# Fitting a minibinder to a bacterial ferredoxin domain

A tyrosine ends the target's chain, offering an aromatic ring and a hydroxyl at one side of the binding site. The target is a 2Fe-2S ferredoxin-type domain-containing protein from Gammaproteobacteria, and the binder is a helical miniprotein of 74 residues. All structures and binding effects here are model predictions, not experimental findings.

Target sequence: MPEITFVDFAGNETKVDVPSGTSLMQAAMENMVEGIEAECGGSGSCATCHCYLTTDWHGKISDPDSNESDMLEMVTEPKDLSRLSCQVLVSDEHHGLHVHLPESQY

Starting binder sequence: QVEELYREFIRRAEQIPSKEERERFLKFAIRHIQHMFYENSLLFKQGKASREMLEHLKHYLKKLHKELRRLERQ

Here is the predicted structure of the unmutated complex.
Amino acid sequence: MPEITFVDFAGNETKVDVPSGTSLMQAAMENMVEGIEAECGGSGSCATCHCYLTTDWHGKISDPDSNESDMLEMVTEPKDLSRLSCQVLVSDEHHGLHVHLPESQY
Amino acid sequence: QVEELYREFIRRAEQIPSKEERERFLKFAIRHIQHMFYENSLLFKQGKASREMLEHLKHYLKKLHKELRRLERQ
């Protein structure tokens, strides 16, 4: 199982082992990682599962599709590396991925 | 139409005396607009909604976020 590190806004790290095919949102919630609200339950219909990836992973994780790209306009403090964590599925290639959480989902 | 919805959200929020409950209500309003944007963005890709509707939803979502941050700083 790939190991994912969630980094909250204060810099606290939570390392979790995530089965491949599990979304970043689901991994965070199942491991009680704070900072993701996910009010729509991961359907992609809200913007409360916002996270940031790092440049090290550019090209190794799929780009947002057009629906996610539109919804990313609705997140608080969007950045070039913003993603909706419910739309990022973990694979074996993602071992060592660091996922940064915003200060607020609102 | 989105403007009327926004004004109603603000009017209702101003009637809530508890800061915590008002914050929860504004978060509900934000999620409501996010949901409308999601639905209208799908319709727009099908040619069934206007770009103007999407821009209005974005505009008022930003205003709701500003109102929430203003309340949180009190």

At the start, the binder's second and third helices face the target's terminal Tyr106, the loop from Glu39 to Thr48, and the helical stretch from Ser66 to Met74. Each trial makes one swap in the running best, which is initially the starting binder.

## 1. Binder position 38

Where does p.Tyr38Gln stand relative to the running best? Behind it, in predicted binding.

Tyr38, on the binder's second helix, rests against the target's Gly44, Ser45 and Met71. Glutamine keeps Ser45 and Met71 but loses Gly44, and the salt bridge from binder Arg31 to target Glu39 also disappears. Glycine has no side chain to shield its backbone, so a flat ring probably covers this loop better than a narrow amide does. Tyrosine stays.

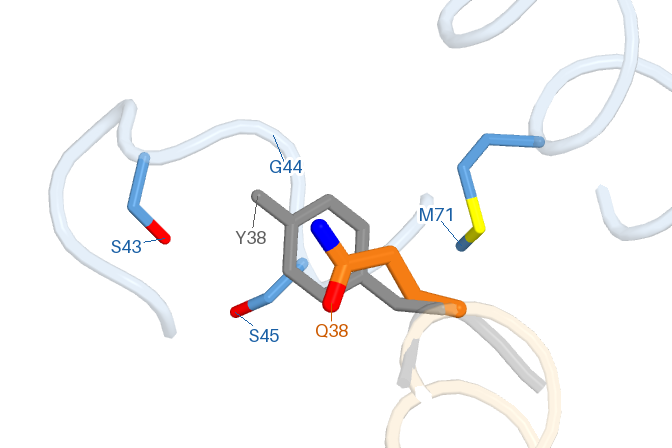
The p.Tyr38Gln swap beside target Ser43, Gly44, Ser45 and Met71, with the old side chain gray, the new one orange and target residues blue. Only one of the repeated predictions is pictured each time, with dashes for its possible hydrogen bonds; some don't hold up in repeat predictions, and the text doesn't count them.

## 2. Binder position 65

How does p.His65Asn rate as a change to binding? Most likely neutral, according to the prediction.

His65, on the third helix, lies against the target's Tyr106, while the smaller asparagine only grazes it. Giving up that contact costs little, which suggests that histidine gains little from it. The swap is not carried forward.

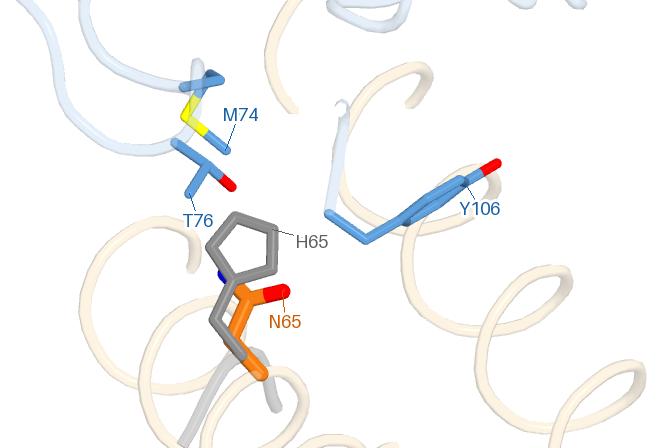
The p.His65Asn swap with target Met74, Thr76 and Tyr106.

## 3. Binder position 45

Does p.Lys45Glu improve affinity for the target? No, predicted affinity drops.

Lys45, on the second helix, touches the target's Ser66, hydrogen bonds to Asn67 and forms a salt bridge with Asp70. Glutamate makes a hydrogen bond to Ser66, but places a negative charge close to Asp70. Turning attraction into repulsion is the likely cost, and lysine stays.

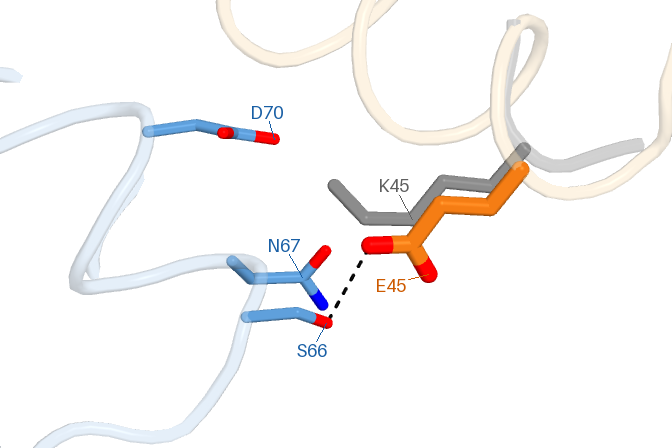
The p.Lys45Glu swap with target Ser66, Asn67 and Asp70.

## 4. Binder position 27

Compared with the running best, has binding improved with p.Lys27Arg? No, computed binding is on a par.

Lys27, on the second helix, leans on the target's Tyr106, and arginine does the same. Both are long, flexible and positively charged, so they probably offer the ring a similar surface. Lysine is retained.

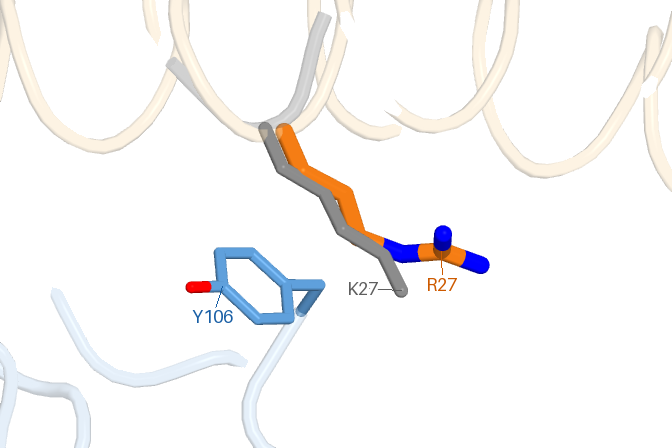
The p.Lys27Arg swap with target Tyr106.

## 5. Binder position 27

Is p.Lys27Gln worse at binding than the running best? No, it is predicted to be equivalent.

Glutamine preserves the contact that lysine makes with target Tyr106, suggesting that a positive charge is dispensable here. Elsewhere, binder Gln34 gains a hydrogen bond to the backbone of target Met74, without a net benefit. The running best is unchanged.

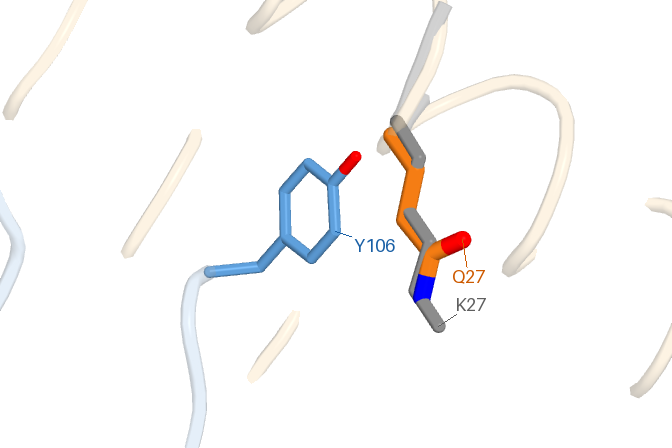
The p.Lys27Gln swap with target Tyr106.

## 6. Binder position 42

Where does p.Leu42Ile place against the running best? The prediction puts the two level.

Leu42, on the second helix, only brushes the target's Asn67, as does isoleucine. Moving a branch within a hydrophobic side chain seems to matter little at the fringe of the interface. Leucine stays.

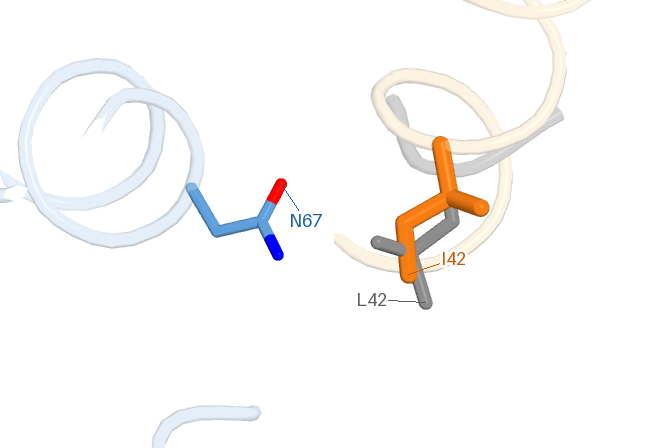
The p.Leu42Ile swap with target Asn67.

## 7. Binder position 30

How should p.Ile30Thr be rated for binding? Most likely very harmful, with the design predicted to fare far worse.

Ile30, on the second helix, presses against the target's Tyr106. With threonine, the binder cannot be placed confidently on the target, so there are no new contacts to interpret. Threonine is smaller and more polar, and may remove hydrophobic support for the ring or disturb the binder's own packing. Isoleucine is kept.

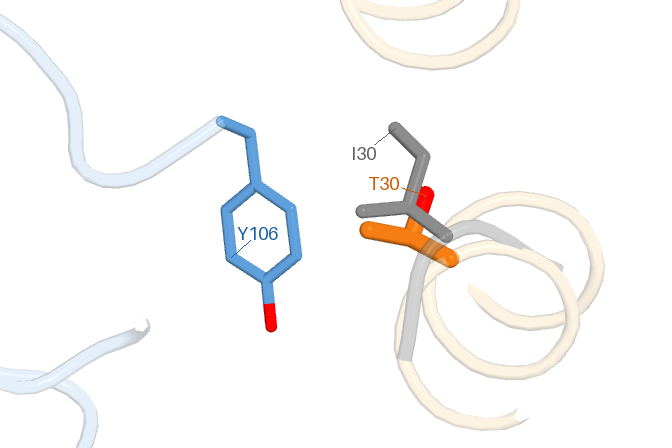
The p.Ile30Thr swap with target Tyr106.

## 8. Binder position 27

Does p.Lys27Phe raise the binder's affinity? No, modelled affinity falls.

Phenylalanine meets target Tyr106 just as lysine, arginine and glutamine do, so the contacts do not explain the decline. Perhaps this spot suits a flexible chain with a polar tip better than a rigid, hydrophobic ring. Lysine remains.

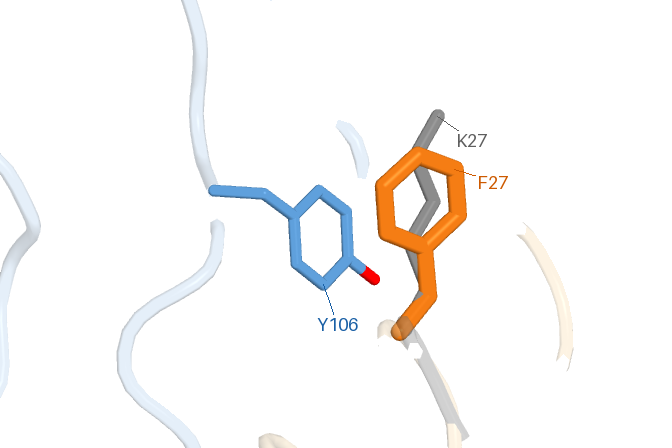
The p.Lys27Phe swap with target Tyr106.

## 9. Binder position 65

Does p.His65Phe bind better than the running best? Yes, predicted binding improves.

Histidine touches the target's Tyr106, whereas phenylalanine also reaches Val75 and Thr76. Binder Arg69 gains a hydrogen bond to target Thr76. Binder Gln34 trades its hydrogen bond to the target backbone at Ala47 for one at Met74, and binder Lys45 no longer packs against target Ser66.

A larger, nonpolar ring probably fills the space between the target's loop and terminal tyrosine better than either histidine or asparagine. This variant becomes the running best.

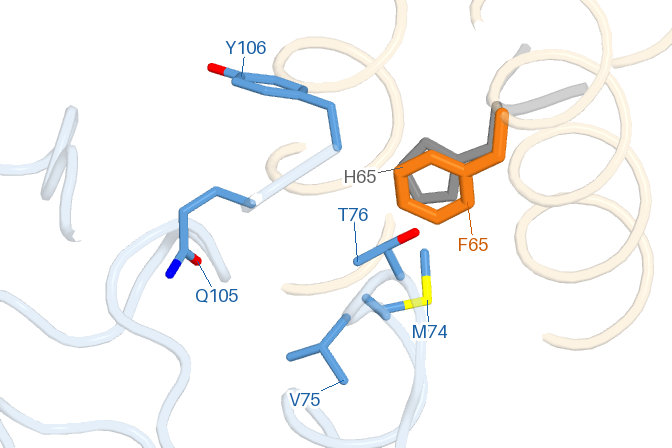
The p.His65Phe swap with target Met74, Val75, Thr76, Gln105 and Tyr106.

## 10. Binder position 73

Does p.Arg73Ala bind worse than the running best? No, the two are computed to be equivalent.

Arg73 lies near the end of the binder's third helix and makes no lasting contact with the target. Neither does alanine, so there is apparently little to gain or lose. Arginine stays.

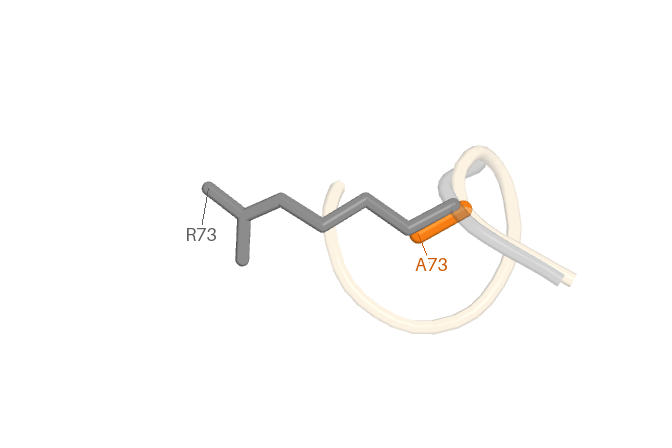
The p.Arg73Ala swap, with no target residue close enough to be drawn.

## 11. Binder position 65

How does p.Phe65Met stand against the running best? It trails in predicted binding.

Phenylalanine spans the target's Val75, Thr76 and Tyr106, but methionine holds only Thr76. The hydrogen bond from binder Arg69 to Thr76 goes as well. Hydrophobic character alone seems insufficient: the position probably needs a side chain that is both nonpolar and broad. Phenylalanine is retained.

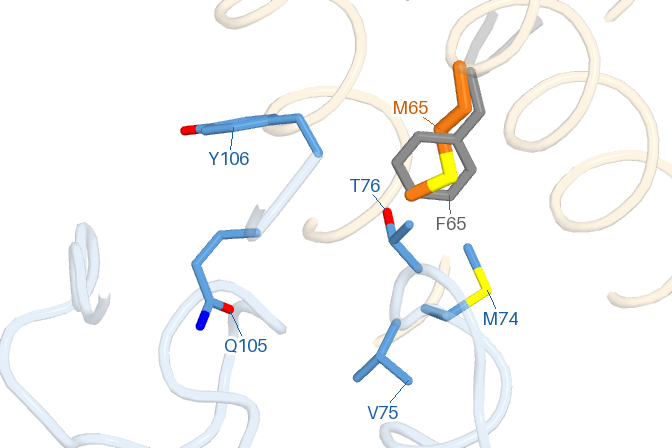
The p.Phe65Met swap with target Met74, Val75, Thr76, Gln105 and Tyr106.

## 12. Binder position 61

How does p.Leu61Asn rate as a modification to binding? The prediction is that it is most likely beneficial.

Leu61, on the third helix, sits against the target's Met74. Asparagine keeps that contact and adds a hydrogen bond to the Met74 backbone. Binder Gln34 now also packs against Met74 and recovers its hydrogen bond to the backbone of target Ala47. Binder Lys45 settles against target Ser66 again, though it loses a hydrogen bond to that residue.

Even a hydrophobic residue has a polar backbone, and the short amide probably helps by satisfying it, which leucine cannot do. The new running best carries p.Leu61Asn + p.His65Phe.

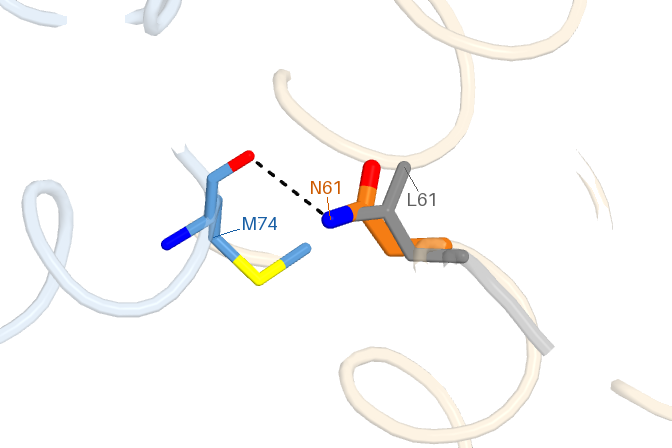
The p.Leu61Asn swap with target Met74.

## 13. Binder position 61

Does p.Asn61His improve affinity? No, affinity is expected to drop.

Histidine still touches target Met74 but lacks asparagine's hydrogen bond to its backbone. Binder Gln34 loses its own bond to that backbone, while binder Lys58 and Phe65 draw away from target Met74 and Val75, respectively. A new contact between binder Ser41 and target Asp70 does not compensate. Polarity alone appears inadequate, and the bulkier ring may have the wrong geometry for the bond. Asparagine stays.

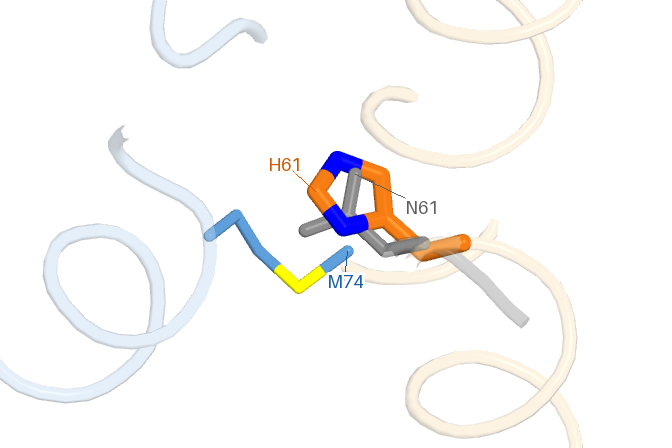
The p.Asn61His swap with target Met74.

## 14. Binder position 37

Relative to the running best, is binding improved by p.Phe37Leu? No, predicted binding declines sharply.

Phe37, on the second helix, lies across the target's Asp70, Met71 and Met74. Leucine touches the same residues, so its partners alone do not explain so large a loss. Nearby, binder Ser41 gains hydrogen bonds to target Asn67 and Asp70, and binder Tyr38 reaches Asn67. However, binder Gln34 loses its bond to the Met74 backbone, and binder Lys45 loses its packing against Ser66 and its bond to Asn67.

Aromatic rings pair well with methionine, and the smaller leucine may fit less snugly and let the helix shift. Phenylalanine stays.

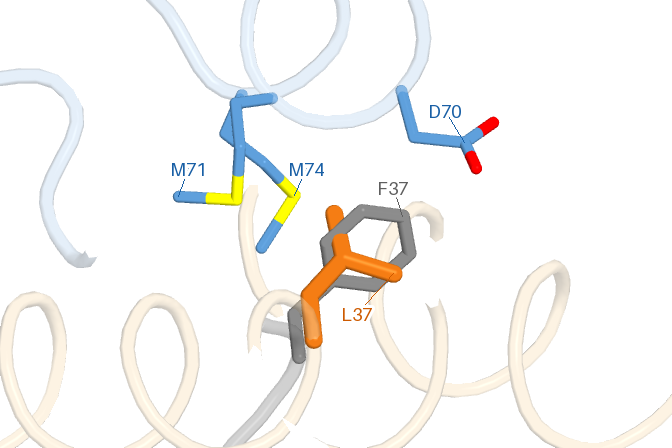
The p.Phe37Leu swap with target Asp70, Met71 and Met74.

## 15. Binder position 37

Is p.Phe37Glu a poorer binder than the running best? Yes, it is predicted to be far worse.

The modelling finds no reliable binding arrangement for this variant. Glutamate removes the ring that covers target Met71 and Met74, and in the earlier arrangement it would bring a negative charge near target Asp70. Either could contribute, and the leucine result suggests that losing the ring is already costly. The swap is discarded.

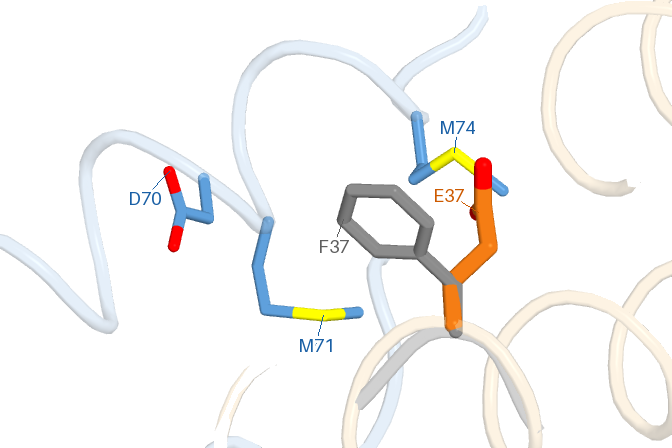
The p.Phe37Glu variant laid onto the earlier design's pose, with target Asp70, Met71 and Met74.

## 16. Binder position 33

Where does p.Ile33Met fall relative to the running best? Behind it, by the computed estimate of binding.

Ile33, on the second helix, makes only glancing contact with target Met74, and methionine does no more. Elsewhere, binder His35 gains packing against target Ser45 and a hydrogen bond to its backbone, while binder Ser41 bonds to target Asp70. These gains leave the decline unexplained, although altered packing within the binder is a possibility. Isoleucine stays.

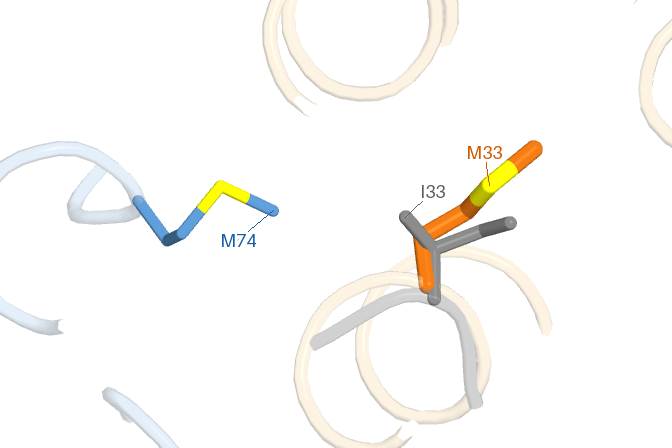
The p.Ile33Met swap with target Met74.

## What this target wants from a binder

The best design overall carries p.Leu61Asn + p.His65Phe. It is predicted to bind far better than the starting binder, and its interface is modelled with confidence.

Final binder sequence: QVEELYREFIRRAEQIPSKEERERFLKFAIRHIQHMFYENSLLFKQGKASREMLEHLKHYNKKLFKELRRLERQ

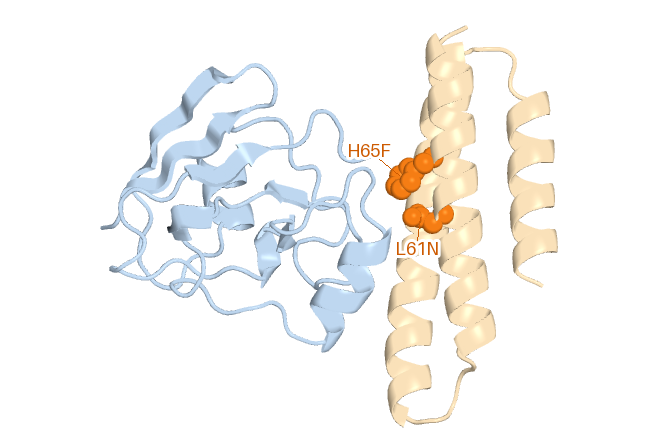
The whole final complex, with the target pale blue, the binder pale orange and the side chains that differ from the start as orange spheres.

The predictions favor aromatic rings at three binder positions: Phe37 over the target's Met71 and Met74, Tyr38 against its Gly44 and Ser45, and Phe65 across its Val75, Thr76 and Tyr106. Beside Tyr106, they also favor hydrophobic isoleucine at binder position 30 and a flexible, polar side chain at position 27.

Among polar contacts, they favor a short amide at binder position 61 to reach the target's Met74 backbone, and a positive charge at position 45 facing target Asp70. Binder Arg31, Gln34, Lys58, Leu68 and Arg69 also contact the target in the final model, but no swap tests them directly. Positions 42 and 73 tolerate the changes tried.

The predictions argue most strongly against replacing binder Phe37 or putting a small polar residue at position 30. They also advise against giving up the rings at 38 and 65, an acid at 45, phenylalanine at 27, methionine at 33 and histidine at 61.